# Substitutions in an antibody Fv against a Streptomyces protein

The target is a subtilisin inhibitor domain-containing protein from Streptomyces.

Target sequence: MKKVAHLALAALTTVSLVGLASPSADAATKWYCSGNLTKRCISHSGAKVTVKFSNTTSKSAKGQFGVTCAGPDGQDAKVLKDGTIPGYDTFSKSYTCPKGFRDHATGWQMSNGKVYRTPELKF

Starting Fv, with each chain numbered sequentially: VH: QITLKESGPTLVKPTQTLTLTCTVSGFSLTKSDVNWIRQPPGKALEWLGVIFRRGRKDYNAAFMSRLTITKDNSKNQVVLTMNNMDPVDTATYYCARTTRIGASAIIDYWGQGTLVTVSS VL: DIQMTQSPSSLSASVGDRVTITCKASQDIVFFLAWYQQKPGKAPKLLIYDATSRFTGVPDRFSGSGYGTDFTFTISSLQPEDIATYFCQQNLGKPLTFGQGTKLEIK

Folding the sequences together gives this model.
């Protein structure tokens, strides 16, 4: 099992407020994000993967929201929410990738017959 | 150019052991997984099993008692061994690569297949 | 095992027609479904993965849709070179399982 990467830079993006840095974070969570109408982000601490889906519009975003872990043993996919993210709201949830599925992870949203993804997270 | 090619006998008698070799080119067996899949005449494709890039195997439970998949990374070869062949095992046998595309493990390239007939 | 039920088993259509093939999974497979084209005597070719995503080099006339248990494959304007058998495959559960295929012919 790979160690949780604490990493990066000391400061940055924990945020409920734009621009606020946490002075006590010994490793700021590194988020990898894509998308506009639903901003889709992924991060990890060790084998624990966290996805964050932020609705940037006033309209509800209905769909399936999940994560796929992949590694030498294949792929492992979980639906983390089947429902609605209200306008200007965020859904976030963590999932620990099983052993054998810890090379890559991707968050995804299935809405209106289309799949939207986070960037691929490499452990 | 990614290729997979099945080779081995095309006629096998009942009770005999089938051995098929998949020779791959254009990719490394240390970075991709290889499946064996068959299609009986007029029937759906049946997944037999996979050998993963690090050597672990997974078999379809319906065949696992008589099925072995092995590989030699340096020879670019994946080998299917299937014991106790029966006429119902007559099928075209394919090897096929799994790779990651996006977030998914997908079978993206197949061999041309080889027909194996089991009869006396 | 996850059973994939595909329909129709065969169909005939004219060049330029819109062709639709369906695939139903016996349990929820989310979007873990692929579509393949197989011409007689040839290896299968991947067309669509993750239910809706076109594989590299696949023409725009091929598309997929669906989620959960009900999936659709569409050729928007049939071309003579599209004569083939088309089949779906789920890759969520072991064993990997396939639809029985749809043989497509040109009138």
């Amino acid at each position: 099992m790979k160690k949780v990467a604490h990493l990066a830079l000391a400061a940055l993006t924990t945020v409920s407020l734009v621009g606020l840095a946490s002075p006590s974070a010994d490793a700021a969570t590194k988020w990898y994000c894509s998308g506009n109408l639903t901003k889709r982000c992924i991060s990890h601490s060790g084998a624990k993967v966290t996805v964050k889906f932020s609705n940037t519009t006033s309209k509800s975003a209905k769909g399936q929201f999940g994560v796929t872990c992949a590694g030498p043993d294949g792929q492992d996919a979980k639906v983390l929410k089947d429902g609605t993210i209200p306008g200007y709201d965020t859904f976030s949830k963590s999932y620990t990738c099983p052993k054998g599925f810890r090379d890559h992870a991707t968050g995804w949203q299935m809405s209106n017959g289309k799949v939207y993804r986070t960037p691929e997270l490499k452990f | 150019q990614i290729t997979l090619k099945e080779s081995g006998p095309t006629l096998v008698k009942p009770t005999q052991t089938l051995t098929l070799t998949c020779t791959v080119s254009g990719f490394s067996l240390t970075k991709s997984d290889v499946n064996w899949i068959r299609q009986p005449p007029g029937k759906a494709l049946e997944w037999l099993g996979v050998i993963f890039r690090r050597g672990r195997k997974d078999y379809n439970a319906a065949f696992m008692s008589r099925l072995t998949i092995t590989k030699d990374n340096s020879k670019n070869q994946v080998v299917l061994t299937m014991n106790n062949m029966d006429p119902v095992d007559t099928a075209t046998y394919y090897c096929a690569r799994t790779t990651r595309i996006g977030a998914s493990a997908i079978i993206d390239y197949w061999g041309q297949g080889t027909l194996v007939t089991v009869s006396s | 095992d996850i059973q994939m039920t595909q329909s129709p088993s065969s169909l005939s259509a004219s060049v330029g027609d819109r062709v639709t093939i369906t695939c139903k999974a016996s349990q929820d497979i989310v979007f873990f479904l692929a579509w393949y084209q197989q011409k007689p005597g040839k290896a299968p070719k991947l067309l669509i993965y993750d239910a809706t995503s076109r594989f590299t080099g696949v023409p725009d006339r091929f598309s997929g849709s669906g989620y959960g248990t009900d999936f659709t494959f569409t050729i928007s304007s049939l071309q003579p070179e599209d004569i083939a058998t088309y089949f779906c495959q789920q890759n969520l559960g072991k064993p990997l399982t396939f639809g029985q295929g749809t043989k497509l012919e040109i009138k």

All structures and binding outcomes here are predictions, with no experimental measurement behind them.

## Light Val30→Thr and light Asp50→His

Light Val30 rests against target Trp108, and light Asp50 forms a salt bridge with target Arg117. With threonine and histidine in their places, computed binding is weaker. The variant has no reliable pose, but losing a charge pair or making a hydrophobic contact more polar could be responsible. The starting design remains the running best.

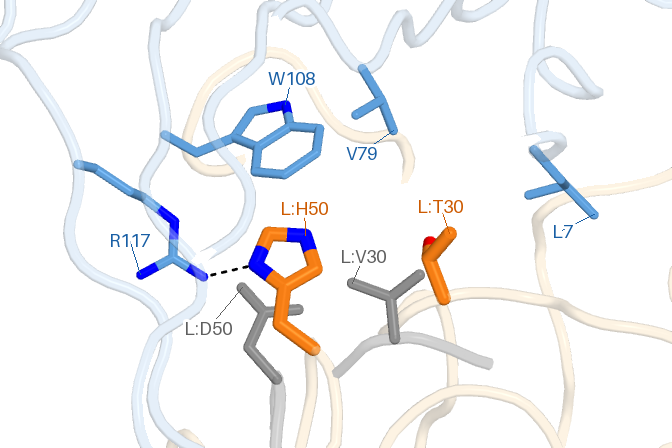
Light Val30→Thr and Asp50→His near target Val79, Trp108 and Arg117, with old side chains gray, new ones orange and target residues blue. Here and below, any dashes link polar atoms that lie close in one sampled model; only those that persist from model to model count as bonds in the text.

## Heavy Phe52→Leu and light Asn91→Met

Heavy Phe52 lies against target Pro72 and Asp73, while the backbone of light Asn91 hydrogen-bonds to target Gln75. The two substitutions are expected to leave binding as is, and neither is kept. Leucine makes no stable contact, suggesting that the ring adds little here. Methionine retains the backbone bond.

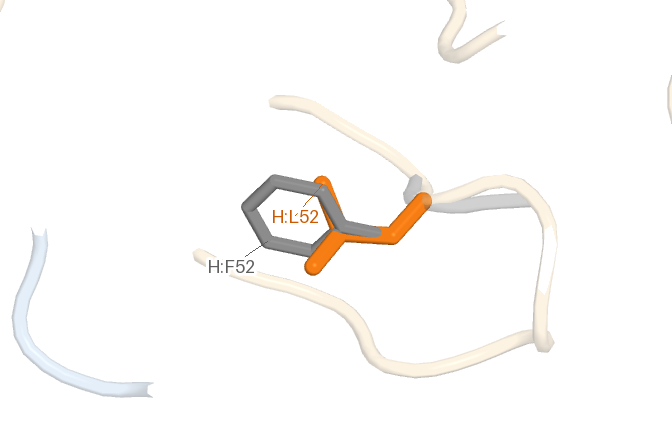
Heavy Phe52→Leu, with the old binder superimposed on the new pose and no target residue near enough to draw.

## Heavy Gly102→His and heavy Ala103→Ser

In CDR-H3, heavy Gly102 grazes target Glu120 and heavy Ala103 contacts target Thr106. With histidine and serine, the Fv is predicted to bind far more tightly and becomes the running best.

Histidine leans on target Arg117, while serine meets target Thr68 and hydrogen-bonds to Thr106 and Glu120. The pose shifts, and heavy Arg53 now reaches target Pro72 while light Asp28 bonds to target Gln64. A small hydroxyl plausibly suits this polar patch, though the two substitutions cannot be credited separately.

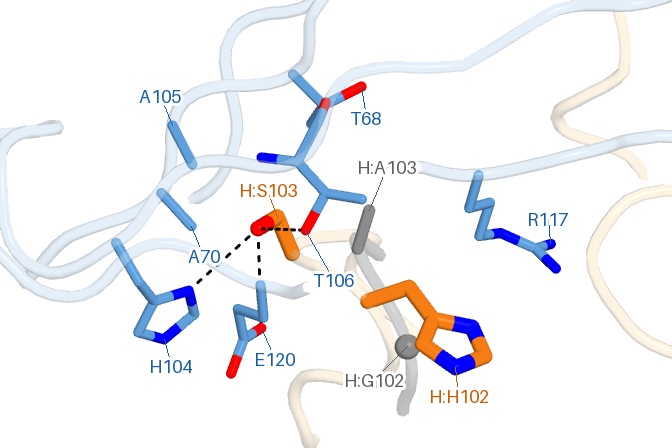
Heavy Gly102→His and Ala103→Ser with target Thr68, Thr106, Arg117 and Glu120.

## Heavy Ser104→Arg and light Asp50→Tyr

Heavy Ser104 brushes target Thr68 and Gln75, and light Asp50 pairs with target Arg117. For arginine and tyrosine here, the model expects binding to fall sharply, so both are dropped. No dependable pose emerges. Tyrosine cannot form the salt bridge, and arginine may be too bulky for its site.

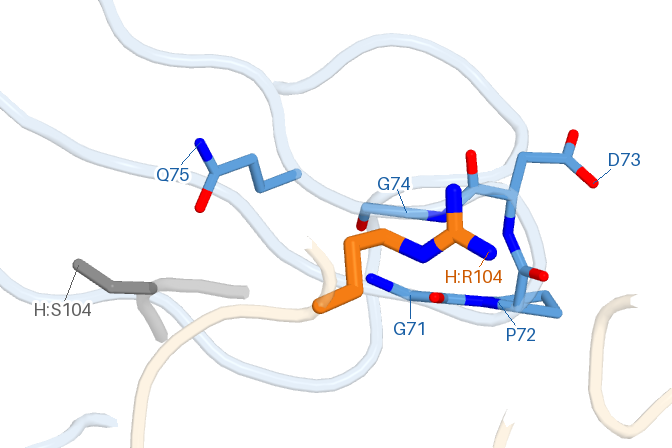
Heavy Ser104→Arg, overlaid on the earlier design's pose, beside target Gly71 through Gln75.

## Light Asp28→Thr

Light Asp28, in CDR-L1, hydrogen-bonds to target Gln64. Computed binding with threonine is essentially unaltered, and aspartate stays. Threonine finds no lasting contact, so the bond probably contributes little, as is common when water can replace a polar partner.

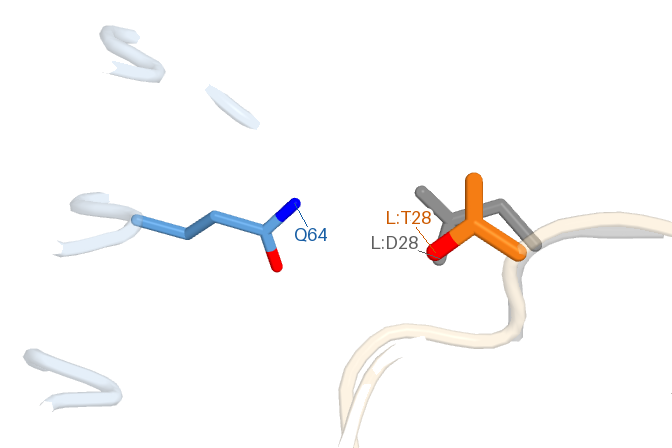
Light Asp28→Thr beside target Gln64.

## Heavy Arg100→Tyr

Heavy Arg100, in CDR-H3, hydrogen-bonds to the backbone of target Gly71 and touches Gly74. Tyrosine is expected to improve binding greatly, and it joins the running best.

The ring settles against target Ala70 and Gly74, whose minimal side chains likely leave room for a flat aromatic face. Heavy Arg53 takes over the bond to target Gly71 and gains a salt bridge with target Asp103, so part of the benefit may be indirect.

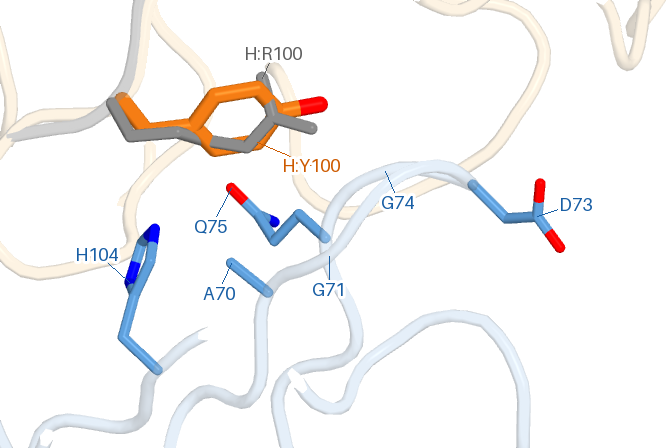
Heavy Arg100→Tyr with target Ala70, Gly71 and Gly74.

## Light Phe32→Ile and light Thr52→Ser

Light Phe32, in CDR-L1, nestles against target Gln75, Ala77 and Trp108, whereas light Thr52 hardly reaches target Gly113. This variant is predicted to bind more loosely and is set aside.

Isoleucine only skims target Gln75 and Ala77, and the new serine remains peripheral. Light Asp28 and Val30 lose target Gln64, although light Val30 gains target Val79 and light Ser53 bonds to target Arg117. The missing ring is the likelier cause.

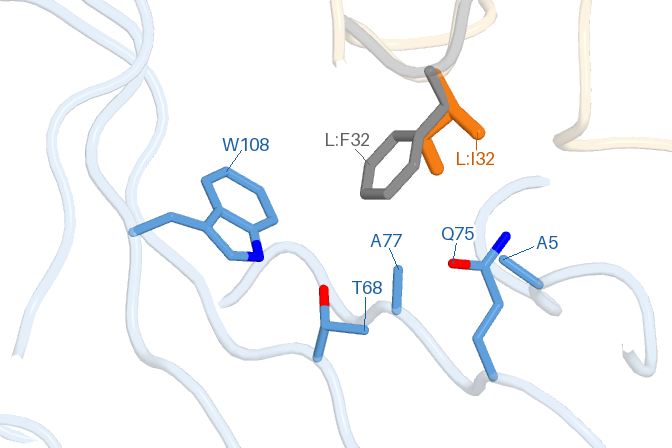
Light Phe32→Ile with target Gln75, Ala77 and Trp108.

## Heavy Tyr100→Phe and light Leu92→Tyr

Heavy Tyr100 covers target Ala70 and Gly74, and light Leu92 lightly touches target Gln75 and Ala77. For this pair of substitutions, the model expects binding to hold, and the running best stands.

Phenylalanine keeps both contacts and adds target Gln75 and His104. Light Tyr92 just reaches target Val79, and light Asn91 gains a bond to target Gln75. At heavy 100, the ring seems to matter more than the hydroxyl.

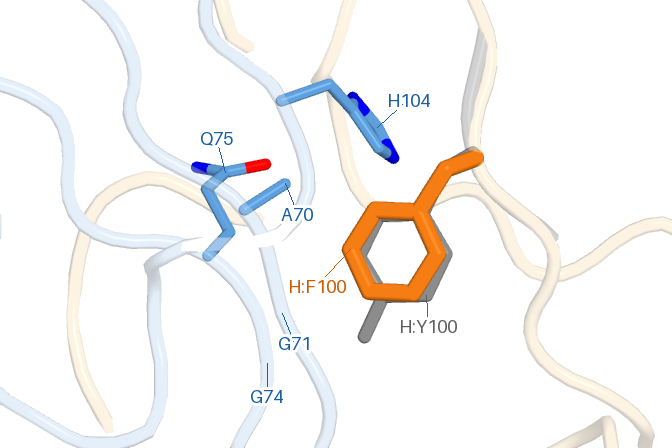
Heavy Tyr100→Phe with target Ala70, Gly74, Gln75 and His104.

## Heavy Arg56→Lys

Heavy Arg56, in CDR-H2, lies against target Asp73. Computed binding with lysine is about the same, so arginine stays. Lysine keeps the contact and forms a salt bridge, suggesting that either positive side chain suits this acidic neighbor.

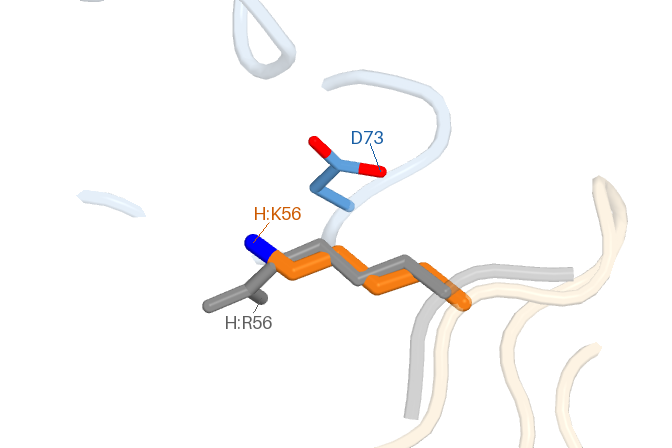
Heavy Arg56→Lys beside target Asp73.

## Heavy Ser104→Gly

Heavy Ser104 makes only glancing contact with target Thr68 and Gln75. Glycine is expected to leave binding unchanged and is not adopted. It grazes the same residues, so the serine hydroxyl appears dispensable.

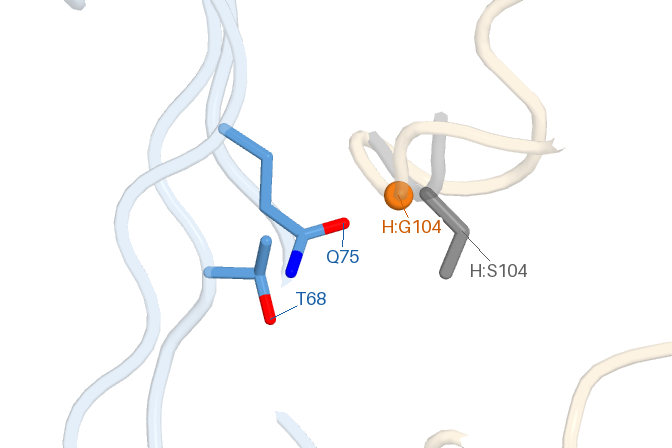
Heavy Ser104→Gly with target Thr68 and Gln75.

## Light Phe32→Leu

Light Phe32, which touches target Gln75, Ala77 and Trp108, is now replaced on its own. With leucine, the Fv is predicted to bind more loosely, so phenylalanine stays.

Leucine loses target Trp108 and scarcely meets the other two, and light Asp28 and Val30 again lose target Gln64. Hydrophobicity alone seems insufficient without the ring's reach and breadth.

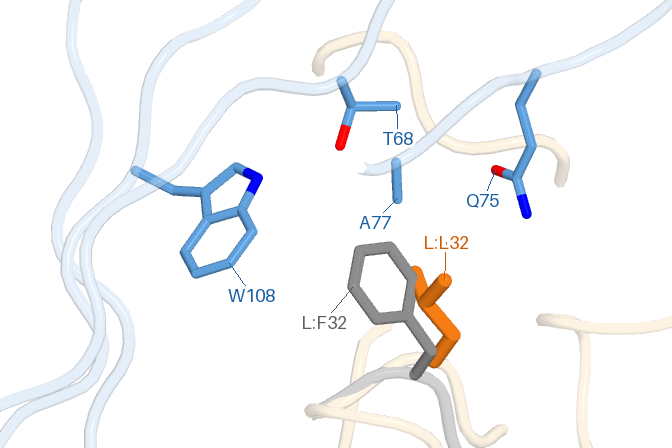
Light Phe32→Leu with target Gln75, Ala77 and Trp108.

## Heavy His102→Gly and light Val30→Ile

Heavy His102 contacts target Arg117 and bonds through its backbone to target Thr106. Light Val30 sits against target Gln64, Trp108 and Met110. For glycine and isoleucine, the model expects binding to fall, and neither is kept.

Glycine preserves the backbone bond but loses target Arg117, and heavy Ser103 loses its bonds to target Glu120. Isoleucine trades target Gln64 and Met110 for Val79. Histidine may help position CDR-H3, though either substitution could explain the decline.

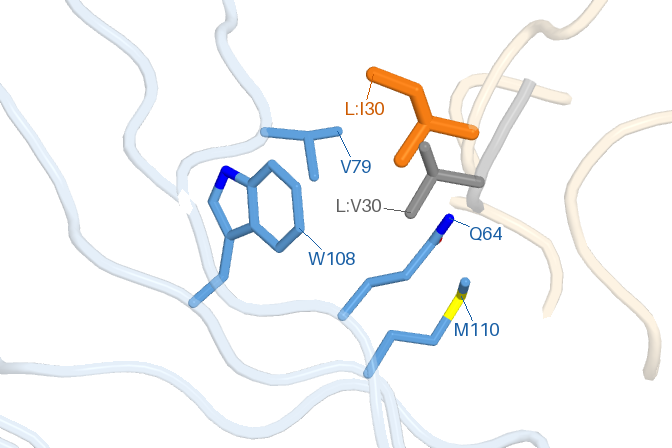
Light Val30→Ile with target Gln64, Val79, Trp108 and Met110.

## Heavy Phe52→His and heavy Ser103→Asn

Heavy Phe52 contacts target Asp73 and Gly74, while heavy Ser103 hydrogen-bonds to target His104, Thr106 and Glu120. Computed binding for the variant is unaltered, and the running best stands.

The new histidine bonds to the backbone of target Asp73. Asparagine bonds only to target Thr106 but fits against Thr68, Ala70, His104 and Ala105, while heavy His102 loses its backbone bond. Gains and losses may cancel.

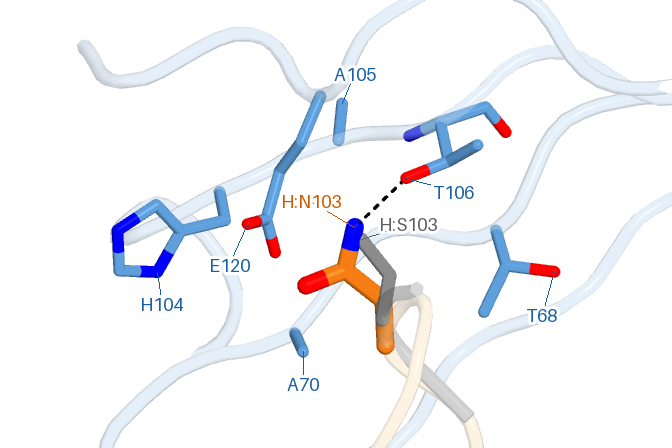
Heavy Ser103→Asn with target Thr68, His104, Thr106 and Glu120.

## Light Ala51→Met and light Asn91→Tyr

Light Ala51, in CDR-L2, has no consistent target contact, and light Asn91, in CDR-L3, bonds through its backbone to target Gln75. Methionine and tyrosine together are expected to improve binding, and both enter the running best.

Methionine reaches target Met110 and Gly113, while light Tyr67 gives up its contact with the latter. Light Tyr91 keeps the backbone bond. Added nonpolar contact from the long, flexible methionine is a plausible reason, but neither substitution is tested alone.

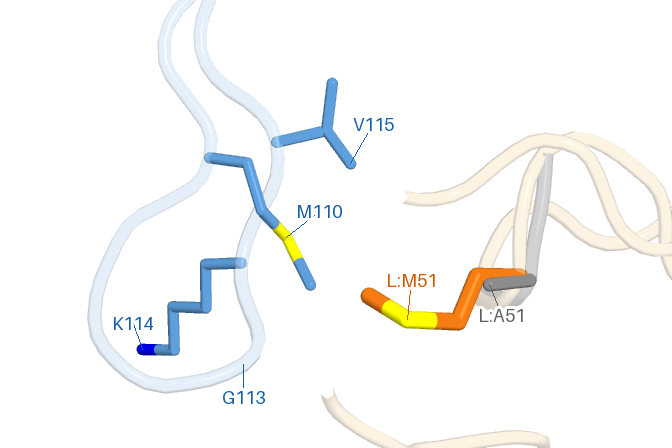
Light Ala51→Met with target Met110, Gly113 and Val115.

## Heavy His102→Arg and light Phe32→Gln

Heavy His102 rests on target Arg117, and light Phe32 on target Gln75, Ala77 and Trp108. With arginine and glutamine, the Fv is predicted to bind more loosely, so both are dropped.

The pose shifts. Arginine keeps histidine's contacts but brings a positive charge close to target Arg117, and glutamine replaces the ring's packing with a hydrogen bond to target Gln75. Repulsion and lost packing may both contribute.

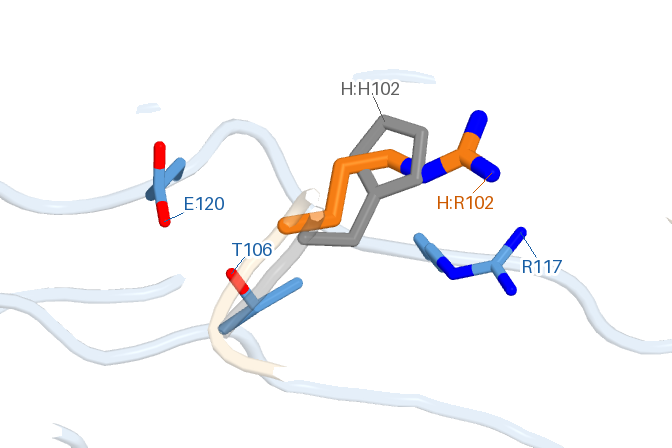
Heavy His102→Arg with target Thr106, Arg117 and Glu120.

## Heavy Arg53→Pro and light Ser53→Gln

Heavy Arg53 touches target Pro72 and forms a salt bridge with target Asp103, while light Ser53 skims target Arg117. For proline and glutamine, the model expects binding to hold, and neither is adopted. They only graze target Pro72 and Arg117, respectively, so this salt bridge appears expendable.

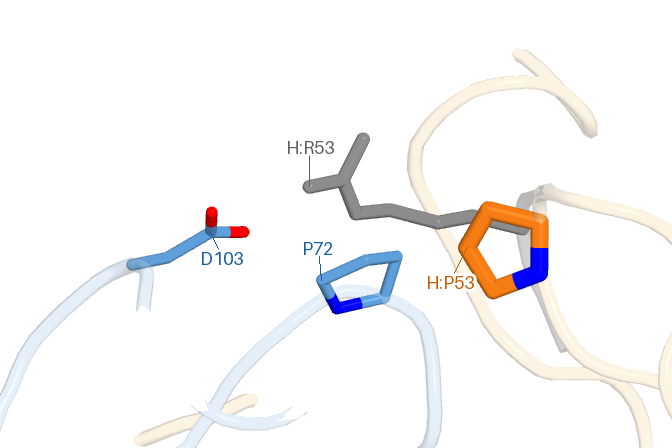
Heavy Arg53→Pro with target Pro72 and Asp103.

## Heavy Ser103→Tyr and light Val30→Phe

Heavy Ser103 bonds to target His104, Thr106 and Glu120, and light Val30 contacts target Gln64, Trp108 and Met110. With aromatic rings at both positions, computed binding is far weaker, and the variant is discarded.

Tyrosine lies against target Thr106 and Glu120 without serine's hydrogen bonds, and heavy His102 loses its backbone bond. Phenylalanine, like isoleucine earlier, meets target Val79 and Trp108. Either site may be too tight for a ring.

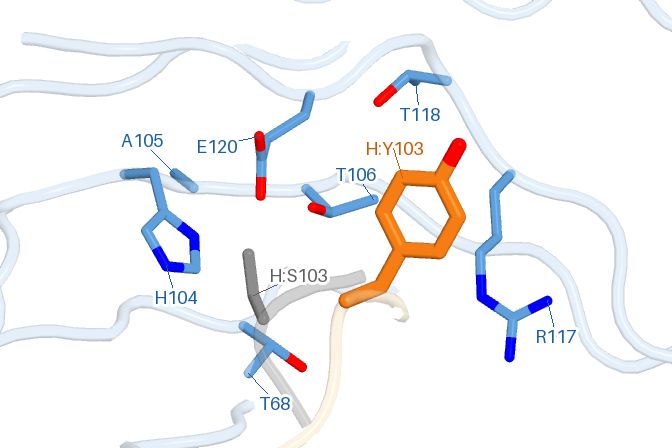
Heavy Ser103→Tyr with target His104, Thr106 and Glu120.

## The overall best design

The best design carries heavy Arg100→Tyr, Gly102→His and Ala103→Ser with light Ala51→Met and Asn91→Tyr. It is predicted to bind far more tightly than the start, through a confidently modelled interface.

Final sequence: VH: QITLKESGPTLVKPTQTLTLTCTVSGFSLTKSDVNWIRQPPGKALEWLGVIFRRGRKDYNAAFMSRLTITKDNSKNQVVLTMNNMDPVDTATYYCARTTYIHSSAIIDYWGQGTLVTVSS VL: DIQMTQSPSSLSASVGDRVTITCKASQDIVFFLAWYQQKPGKAPKLLIYDMTSRFTGVPDRFSGSGYGTDFTFTISSLQPEDIATYFCQQYLGKPLTFGQGTKLEIK

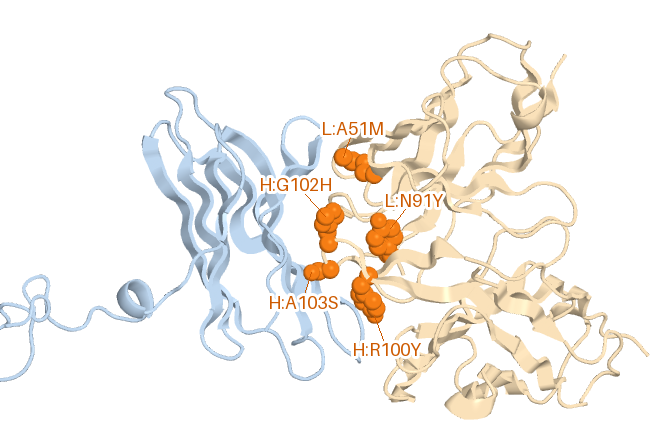
The final complex, with the target pale blue, the binder pale orange and side chains that differ from the start as orange spheres.

## What this target wants from a binder

In CDR-H3, the predictions favor an aromatic ring at heavy 100 over target Ala70 and Gly74, histidine at heavy 102 beside target Arg117, and a compact polar residue at heavy 103 bonding to target Thr106 and its neighbors.

They also favor phenylalanine at light 32 against target Gln75, Ala77 and Trp108. On evidence from paired substitutions only, they prefer valine at light 30, aspartate at light 50 opposite target Arg117, and light Met51 near target Met110 together with light Tyr91.

Heavy 52, 53 and 56 and light 28 tolerate the replacements tried. The predictions argue against removing the ring at light 32 and, less directly, against bulky residues at heavy 103, heavy 104 or light 30, or a positive charge beside target Arg117.